The target is a bacterial metal-sulfur cluster assembly factor.

Target sequence: MVDKEKVITALRDVYDPEIGVNVVDLGLIKELKIDNDNVTVDMVLTIPGCPLREYMISQVRETVESVEGVKSVTVNLLDDVWSW

Starting nanobody, numbered sequentially along the chain: QVQLQESGGGLVQAGGSLRLSCAASGSIGEIIRDDWDRQAPGKQRELVATIIGDGSTNYADSVKGRFTISRDNAKNTVYLQMNSLKPEDTAVYYCNATMRSEIGIKLQYWGQGTQVTVSS

Predicted structure:
């Protein structure tokens, strides 16, 4: 059983390289859906069209994949505008 | 912490009606969406009905015209009125709610489910 709090805690270790603040505290993580061992993360980036888009997506995916019990991770990048 | 508890399930004859309730308790945040899903033996869980924060609803084609989702905000309770029940409606019915947590992330919570059995 995947624990929501462990996923959120792990995501606090993922930092936006431009701002130097983790993705949770920046408000980049908009929704977590946990269905058994499958996790879906809906997120935004600080800048539309960020050149580090794929880097950020892969960091989030890899970090959530490392959480106990997680078998698959889907990261959806939303079109919403980031606001702190 | 949020807990969802379904009630109102049971055995009913085809053509009958049941009303399911899903009561939310705990640290209830901003409600984004409430859903009813169902899972019949050996089948994948399917979405049955949705009600969002503005009161808009949506239904699976298989239940349109027979099922109605509603919410009582004062009681933090979501209902599913099921009319004209058919044997193929037999399933465990789960409520789930999407709420904005205190840190701003939307989180989904599930109830444990209530059995609905429709006999012919």
């Amino acid at each position: 059983m995947v624990d929501k709090e462990k996923v959120i805690t792990a995501l606090r270790d993922v930092y936006d390289p431009e701002i130097g603040v983790n993705v949770v505290d920046l408000g980049l993580i908009k929704e977590l859906k946990i269905d058994n061992d499958n996790v879906t993360v809906d997120m935004v980036l600080t800048i539309p069209g960020c050149p580090l888009r794929e880097y950020m997506i892969s960091q989030v995916r890899e970090t959530v994949e490392s959480v106990e019990g997680v078998k698959s991770v889907t990261v959806n990048l939303l079109d919403d505008v980031w606001s702190w | 912490q949020v807990q969802l508890q379904e009630s109102g399930g049971g055995l009913v004859q085809a053509g009958g009606s049941l009303r399911l309730s899903c009561a939310a308790s705990g640290s209830i945040g901003e409600i984004i969406r409430d859903d009813w899903d169902r899972q019949a033996p050996g089948k994948q869980r399917e979405l049955v009905a949705t009600i969002i924060g503005d009161g808009s609803t949506n239904y699976a084609d298989s239940v349109k015209g027979r099922f109605t989702i509603s919410r009582d905000n004062a009681k933090n309770t979501v209902y599913l009125q099921m009319n004209s029940l058919k044997p193929e409606d037999t399933a465990v019915y789960y409520c789930n709610a999407t709420m904005r947590s205190e840190i701003g992330i939307k989180l989904q919570y599930w109830g444990q489910g209530t059995q609905v059995t429709v006999s012919s």

Every structure and outcome here is a computed prediction, untested at the bench.

## Design 1: R33L, T98S, L107S

In the starting nanobody, our first template, Arg33 of CDR1 forms a salt bridge with target Glu31. In CDR3, Thr98 grazes Glu31 and Leu107 packs against target Lys4 and Leu32. The replacements are predicted to impair binding, so the template stands. No reliable pose emerges, perhaps because a charge pair and a hydrophobic contact go together.

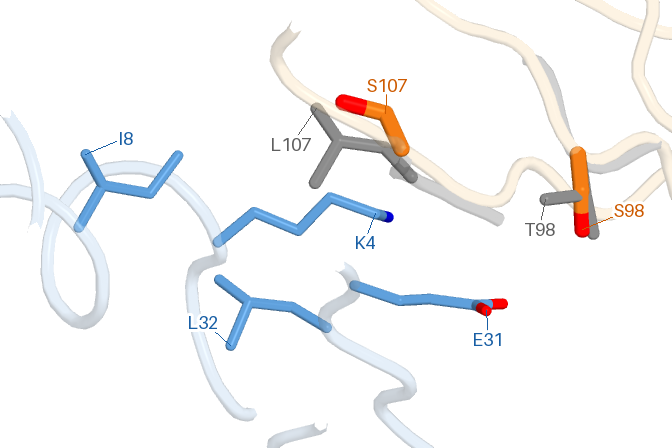
L107S and T98S overlaid on the template's pose near target Lys4, Ile8, Glu31 and Leu32, with old side chains gray, new ones orange and target residues blue. Throughout, dashed lines are the polar contacts of just the one model drawn; the text counts only contacts that most of the models share.

## Design 2: L107V, Y109E

Leu107 lies against target Lys4 and Leu32, while Tyr109 has no lasting contact. The modelled interaction gets stronger, and this becomes the template. Val107 keeps Lys4, and Glu109 brushes Lys4 and Ile34. Binder Ile105 now reaches Leu32, and binder Gln108 trades its hydrogen bond to Lys4 for backbone pairing with Leu32. CDR3 may be settling more closely along the target's strand.

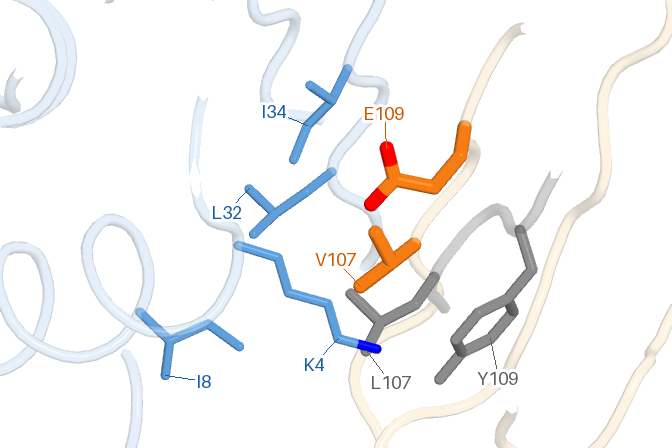
L107V and Y109E with target Lys4, Ile8, Leu32 and Ile34.

## Design 3: T98G, I103V, V107A

All are in CDR3: Thr98 skims target Glu31, Ile103 meets helical Ile8, and Val107 meets Lys4. Predicted affinity decreases sharply, and we keep the template. The nanobody has no dependable pose. Trimmed side chains and a flexible glycine may together loosen the loop.

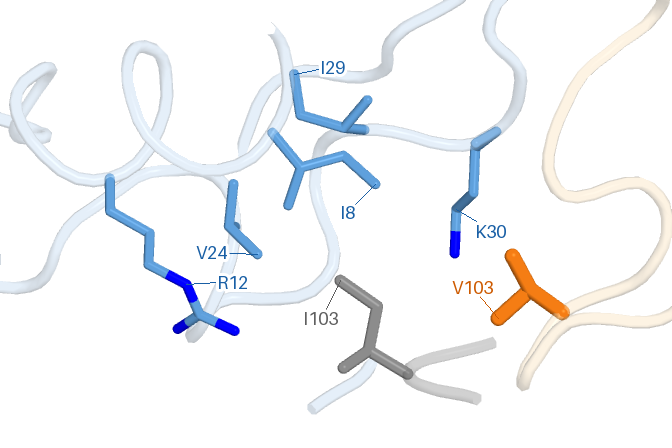
I103V overlaid on the template's pose, with target Ile8, Arg12, Val24, Ile29 and Lys30.

## Design 4: E109Q

Glu109 only brushes target Lys4 and Ile34. This replacement is predicted to be beneficial and is carried forward. Gln109 packs against Ile34, while binder Val2 takes up contact with Lys4 as Gln1 loses its hydrogen bond there. A neutral amide is probably easier than a carboxylate to place against a hydrophobic side chain.

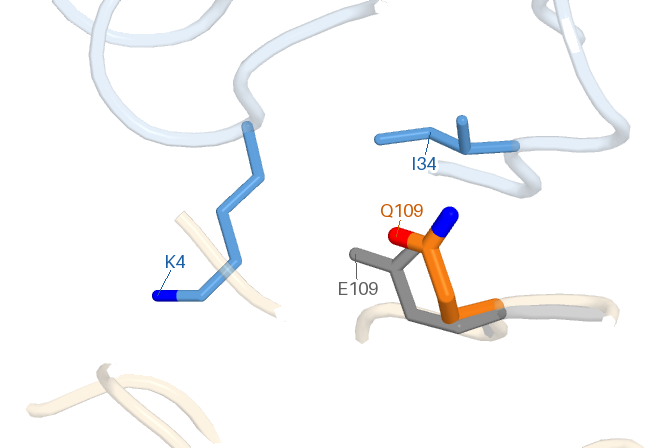
E109Q beside target Lys4 and Ile34.

## Design 5: Q108K, Q109Y

Gln108 pairs through its backbone with target Leu32 and Ile34 and lies against Lys33; Gln109 rests on Ile34. The design underperforms in silico and is dropped. Both new residues retain those contacts, but the framework loses Arg45's salt bridge to target Asp35 and Trp110's backbone bond to Ile34. The tyrosine's bulk may disturb this end of the pairing.

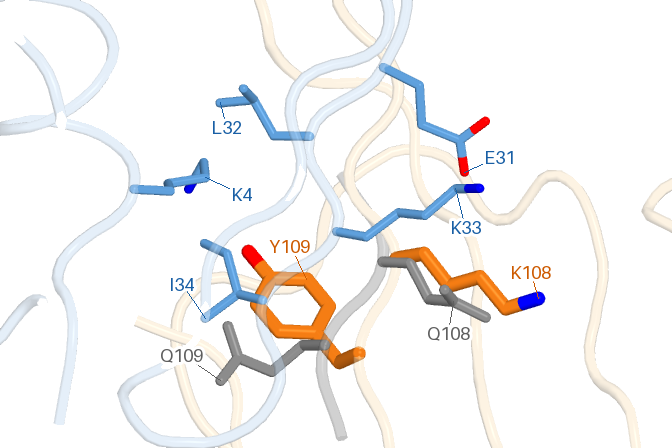
Q108K and Q109Y with target Lys4, Glu31, Leu32, Lys33 and Ile34.

## Design 6: S27Q, K106Y, Q108E

Ser27 in CDR1 grazes target Lys4. Lys106 bonds to the backbone of Lys30 and Leu32 and forms a salt bridge with Glu31, while Gln108 continues along the strand. The modelled interaction gets much weaker, leaving the template unchanged. Backbone pairing survives, but Tyr106 cannot form the salt bridge and Glu108 brings negative charge near Glu31, a plausible electrostatic penalty.

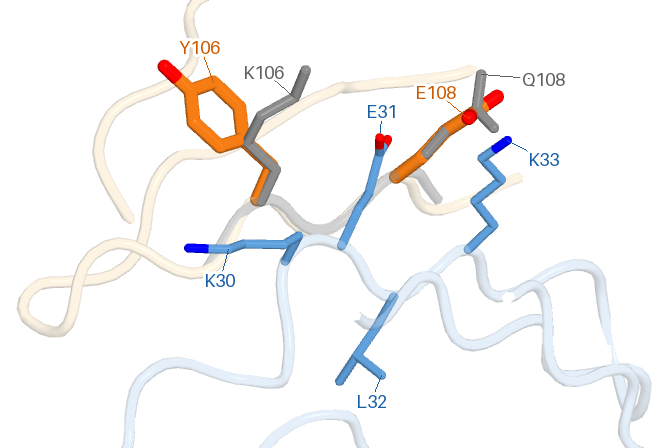
Q108E and K106Y facing target Lys30, Glu31, Leu32 and Lys33.

## Design 7: I52K, I103V, Q108K

Ile52 in CDR2 has no persistent contact, Ile103 touches target Ile8, and Gln108 lies against Lys33. Predicted affinity increases, giving a new template. Val103 reaches both Ile8 and Val24, Lys108 preserves the backbone pairing, and binder Trp110 gains packing on Ile34. Lys52 stays uninvolved. Better hydrophobic fit and positive charge near Glu31 could both contribute.

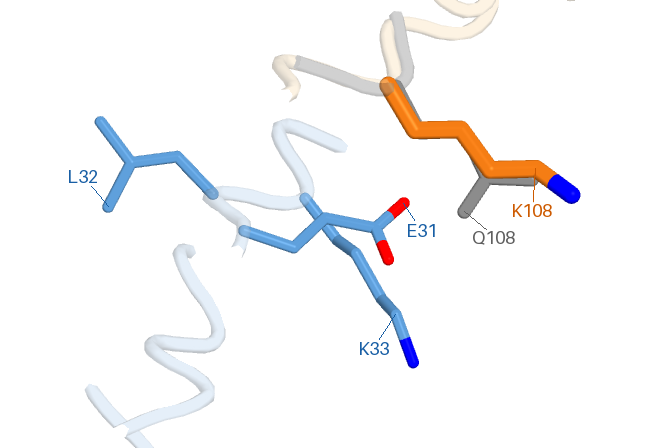
Q108K with target Glu31, Leu32 and Lys33.

## Design 8: S27T, S101V, I105G, K106N

Ser27 now makes a backbone hydrogen bond with target Lys4, and Ser101 skims Ile8. Ile105 nestles among Ile8, Val24, Ile29, Glu31 and Leu32, and Lys106 pairs with the strand. The set is predicted to be strongly deleterious and is discarded. No convincing pose remains. I suspect glycine most, since it removes the side chain filling that largely hydrophobic patch.

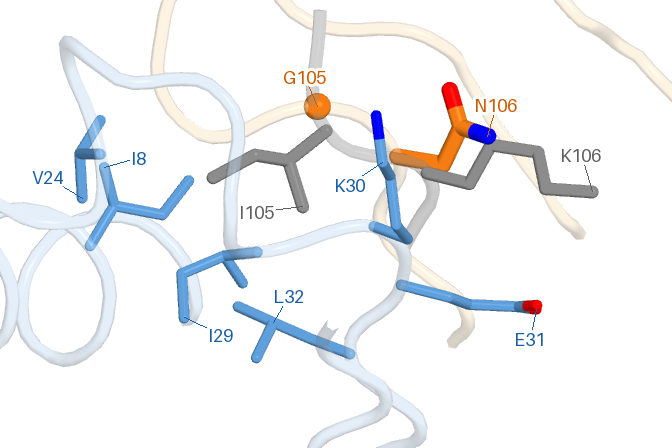
K106N and I105G overlaid on the template's pose, with target Ile8, Val24, Ile29, Lys30, Glu31 and Leu32.

## Design 9: S27F, I105M

These replace Ser27, bonded to target Lys4, and Ile105, seated in the hydrophobic patch. The pair is predicted to impair binding severely, so the template stays. The pose is again uncertain. Flexible methionine may fit less well than branched isoleucine, or phenylalanine may crowd Lys4.

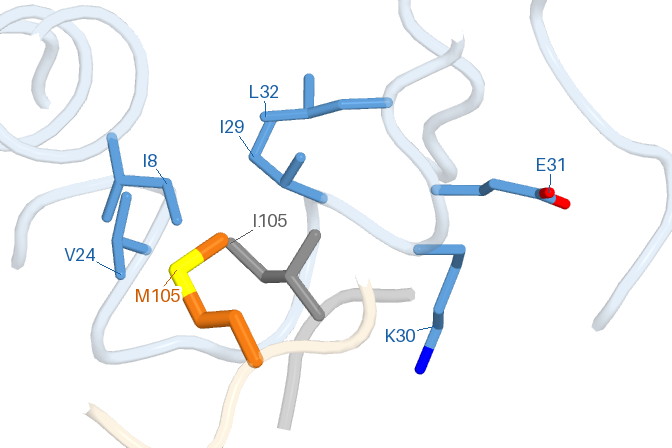
I105M overlaid on the template's pose among target Ile8, Val24, Ile29, Lys30, Glu31 and Leu32.

## Design 10: G29D, G104P, K106R

Neither Gly29 in CDR1 nor Gly104 in CDR3 holds a contact; Lys106 lies against target Glu31. This combination badly underperforms in silico and is set aside. Arg106 forms a salt bridge with Glu31, as does binder Glu30 with target Lys4. However, the Arg45 bridge to Asp35 disappears, and Ile105 leaves Ile8. The nanobody seems to shift, though Asp29 touches nothing steadily and Pro104 only grazes target Ile29.

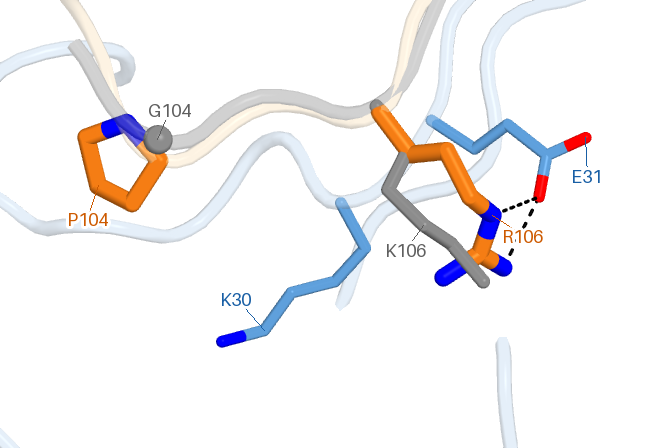
K106R and G104P near target Lys30 and Glu31.

## Design 11: S27N, K108W

Ser27 bonds to target Lys4, and Lys108 lies against Lys33. Predicted affinity decreases steeply; neither replacement is kept. Asn27 bonds to Glu5 instead, and Trp108 maintains the pairing, but binder Trp110 loses its packing on Ile34. The large ring may displace its neighbours, and a charge near Glu31 is gone.

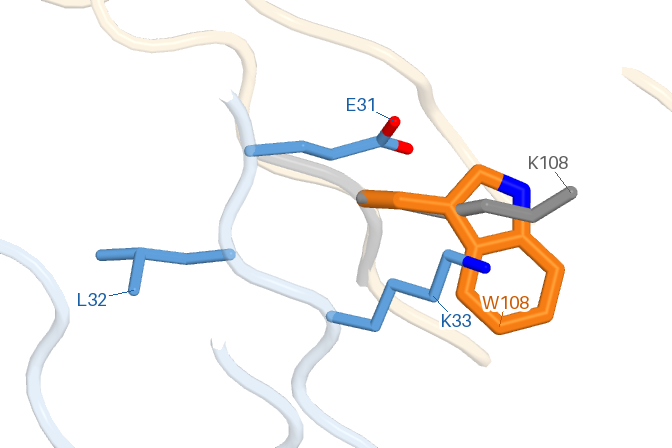
K108W with target Glu31, Leu32 and Lys33.

## Design 12: S27K, Q109E

Ser27 engages target Lys4, while Gln109 packs against Ile34. The modelled interaction gets weaker, and the template holds. Lys27 finds no stable partner, Glu109 makes only glancing contacts, and Trp110 loses its backbone bond to Ile34. This fits the preference for glutamine in design 4, though losing the serine may also matter.

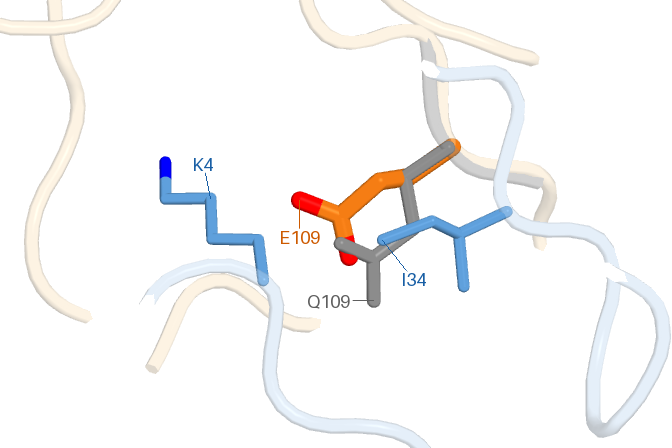
Q109E beside target Lys4 and Ile34.

## Design 13: T98N, K108Y

Thr98 lightly touches target Glu31, and Lys108 rests on Lys33. These replacements are predicted to be highly deleterious and are not retained. Asn98 loses contact. Tyr108 still pairs with the strand, but binder Arg45, Val107 and Gln109 let go of Asp35, Leu32 and Ile34, respectively. As with tryptophan, an aromatic at 108 may unsettle the surrounding interface.

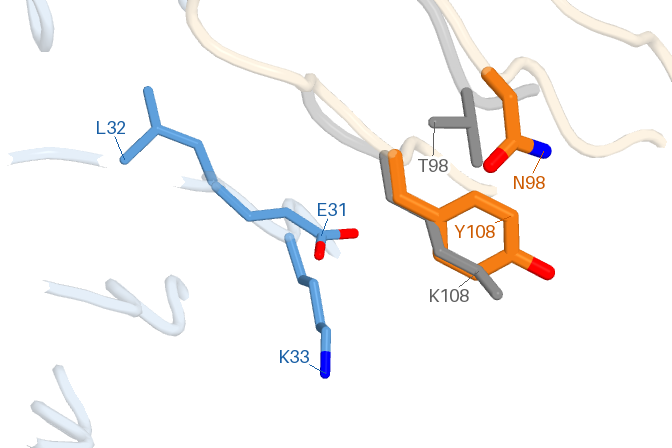
K108Y and T98N with target Glu31, Leu32 and Lys33.

## Design 14: K106R

Lys106 pairs with the backbone of target Lys30 and Leu32 and packs against Glu31. The replacement is predicted to be essentially neutral, so the template keeps lysine. Arginine preserves these contacts and adds a salt bridge to Glu31, whose benefit may be offset by the cost of shedding water.

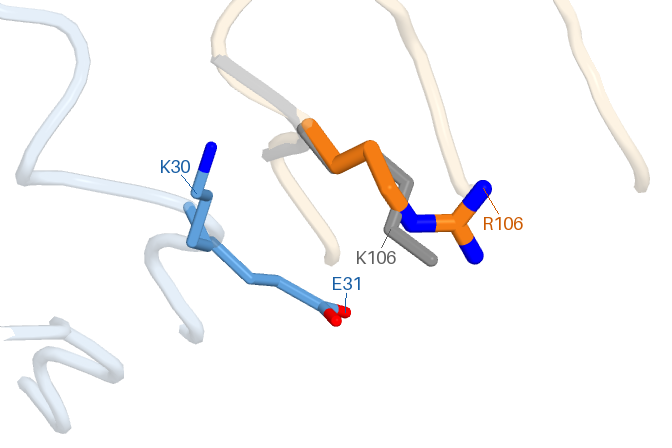
K106R facing target Lys30 and Glu31.

## Design 15: I105F, K106S, K108L, Q109R

Ile105 fills the hydrophobic patch, Lys106 and Lys108 pair with the target strand, and Gln109 covers Ile34. The modelled interaction gets far weaker, and we stay with the template. No trustworthy pose is found. Crowding at 105 and the loss of both lysines are plausible causes that cannot be separated here.

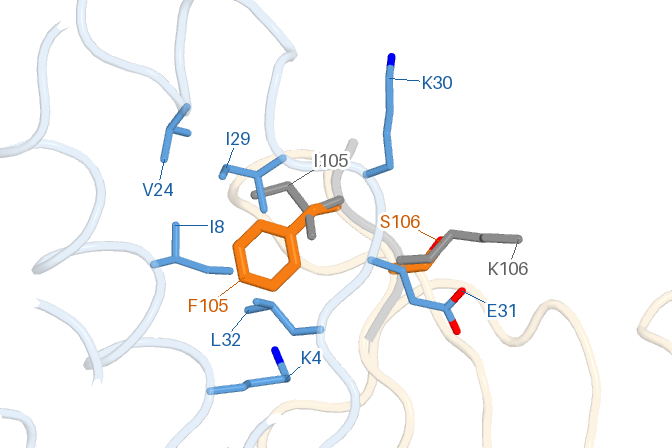
I105F and K106S overlaid on the template's pose, with target Lys4, Ile8, Val24, Ile29, Lys30, Glu31 and Leu32.

## Design 16: N58D, S101T, G104P, K106R

Asn58 in CDR2 and Gly104 lack steady contacts, Ser101 skims target Ile8, and Lys106 lies against Glu31. The design outperforms the template in silico and replaces it. Thr101 packs against Ile8, Pro104 brushes Ile29 and Lys30, Arg106 keeps the pairing, and Asp58 makes no lasting contact. Threonine's extra methyl and proline's rigidity may help. Since design 10 also had Pro104 and Arg106, their value may depend on context, or Asp29 may have been the liability there.

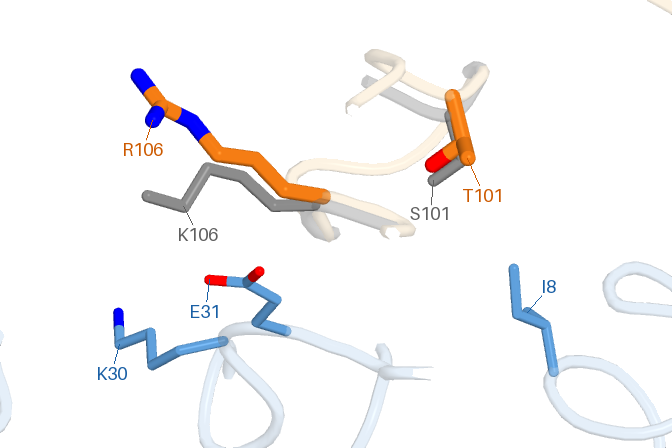
K106R and S101T with target Ile8, Lys30 and Glu31.

## What the target wants

Design 16 is the best overall, with a confidently modelled interface and predicted binding far stronger than at the start.

Final sequence: QVQLQESGGGLVQAGGSLRLSCAASGSIGEIIRDDWDRQAPGKQRELVATIKGDGSTDYADSVKGRFTISRDNAKNTVYLQMNSLKPEDTAVYYCNATMRTEVPIRVKQWGQGTQVTVSS

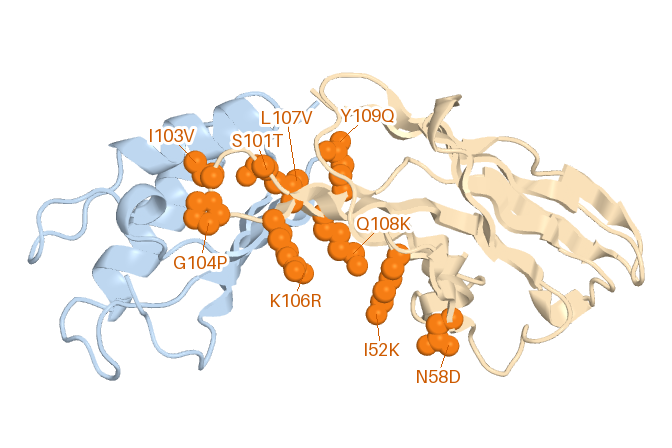
The whole final complex, target pale blue and binder pale orange, with side chains that differ from the start as orange spheres.

The predictions favor a CDR3 running alongside the target's strand, with binder Arg106, Lys108 and Trp110 bonding to the backbone of Lys30, Leu32 and Ile34. Lysine or arginine suits 106, lysine or glutamine suits 108, and glutamine beats glutamate at 109, against Ile34. Framework Arg45 adds a salt bridge to Asp35.

Beside the strand, they favor compact, branched side chains: binder Thr101 and Val103 on Ile8, Ile105 against Val24, Ile29 and Leu32, and Val107 on Lys4 and Leu32.

They disfavor negative charge near Glu31, aromatics at 108, serine or alanine at 107, and replacing Ile105 or Ser27. Those replacements always came with others, so each warning remains an inference.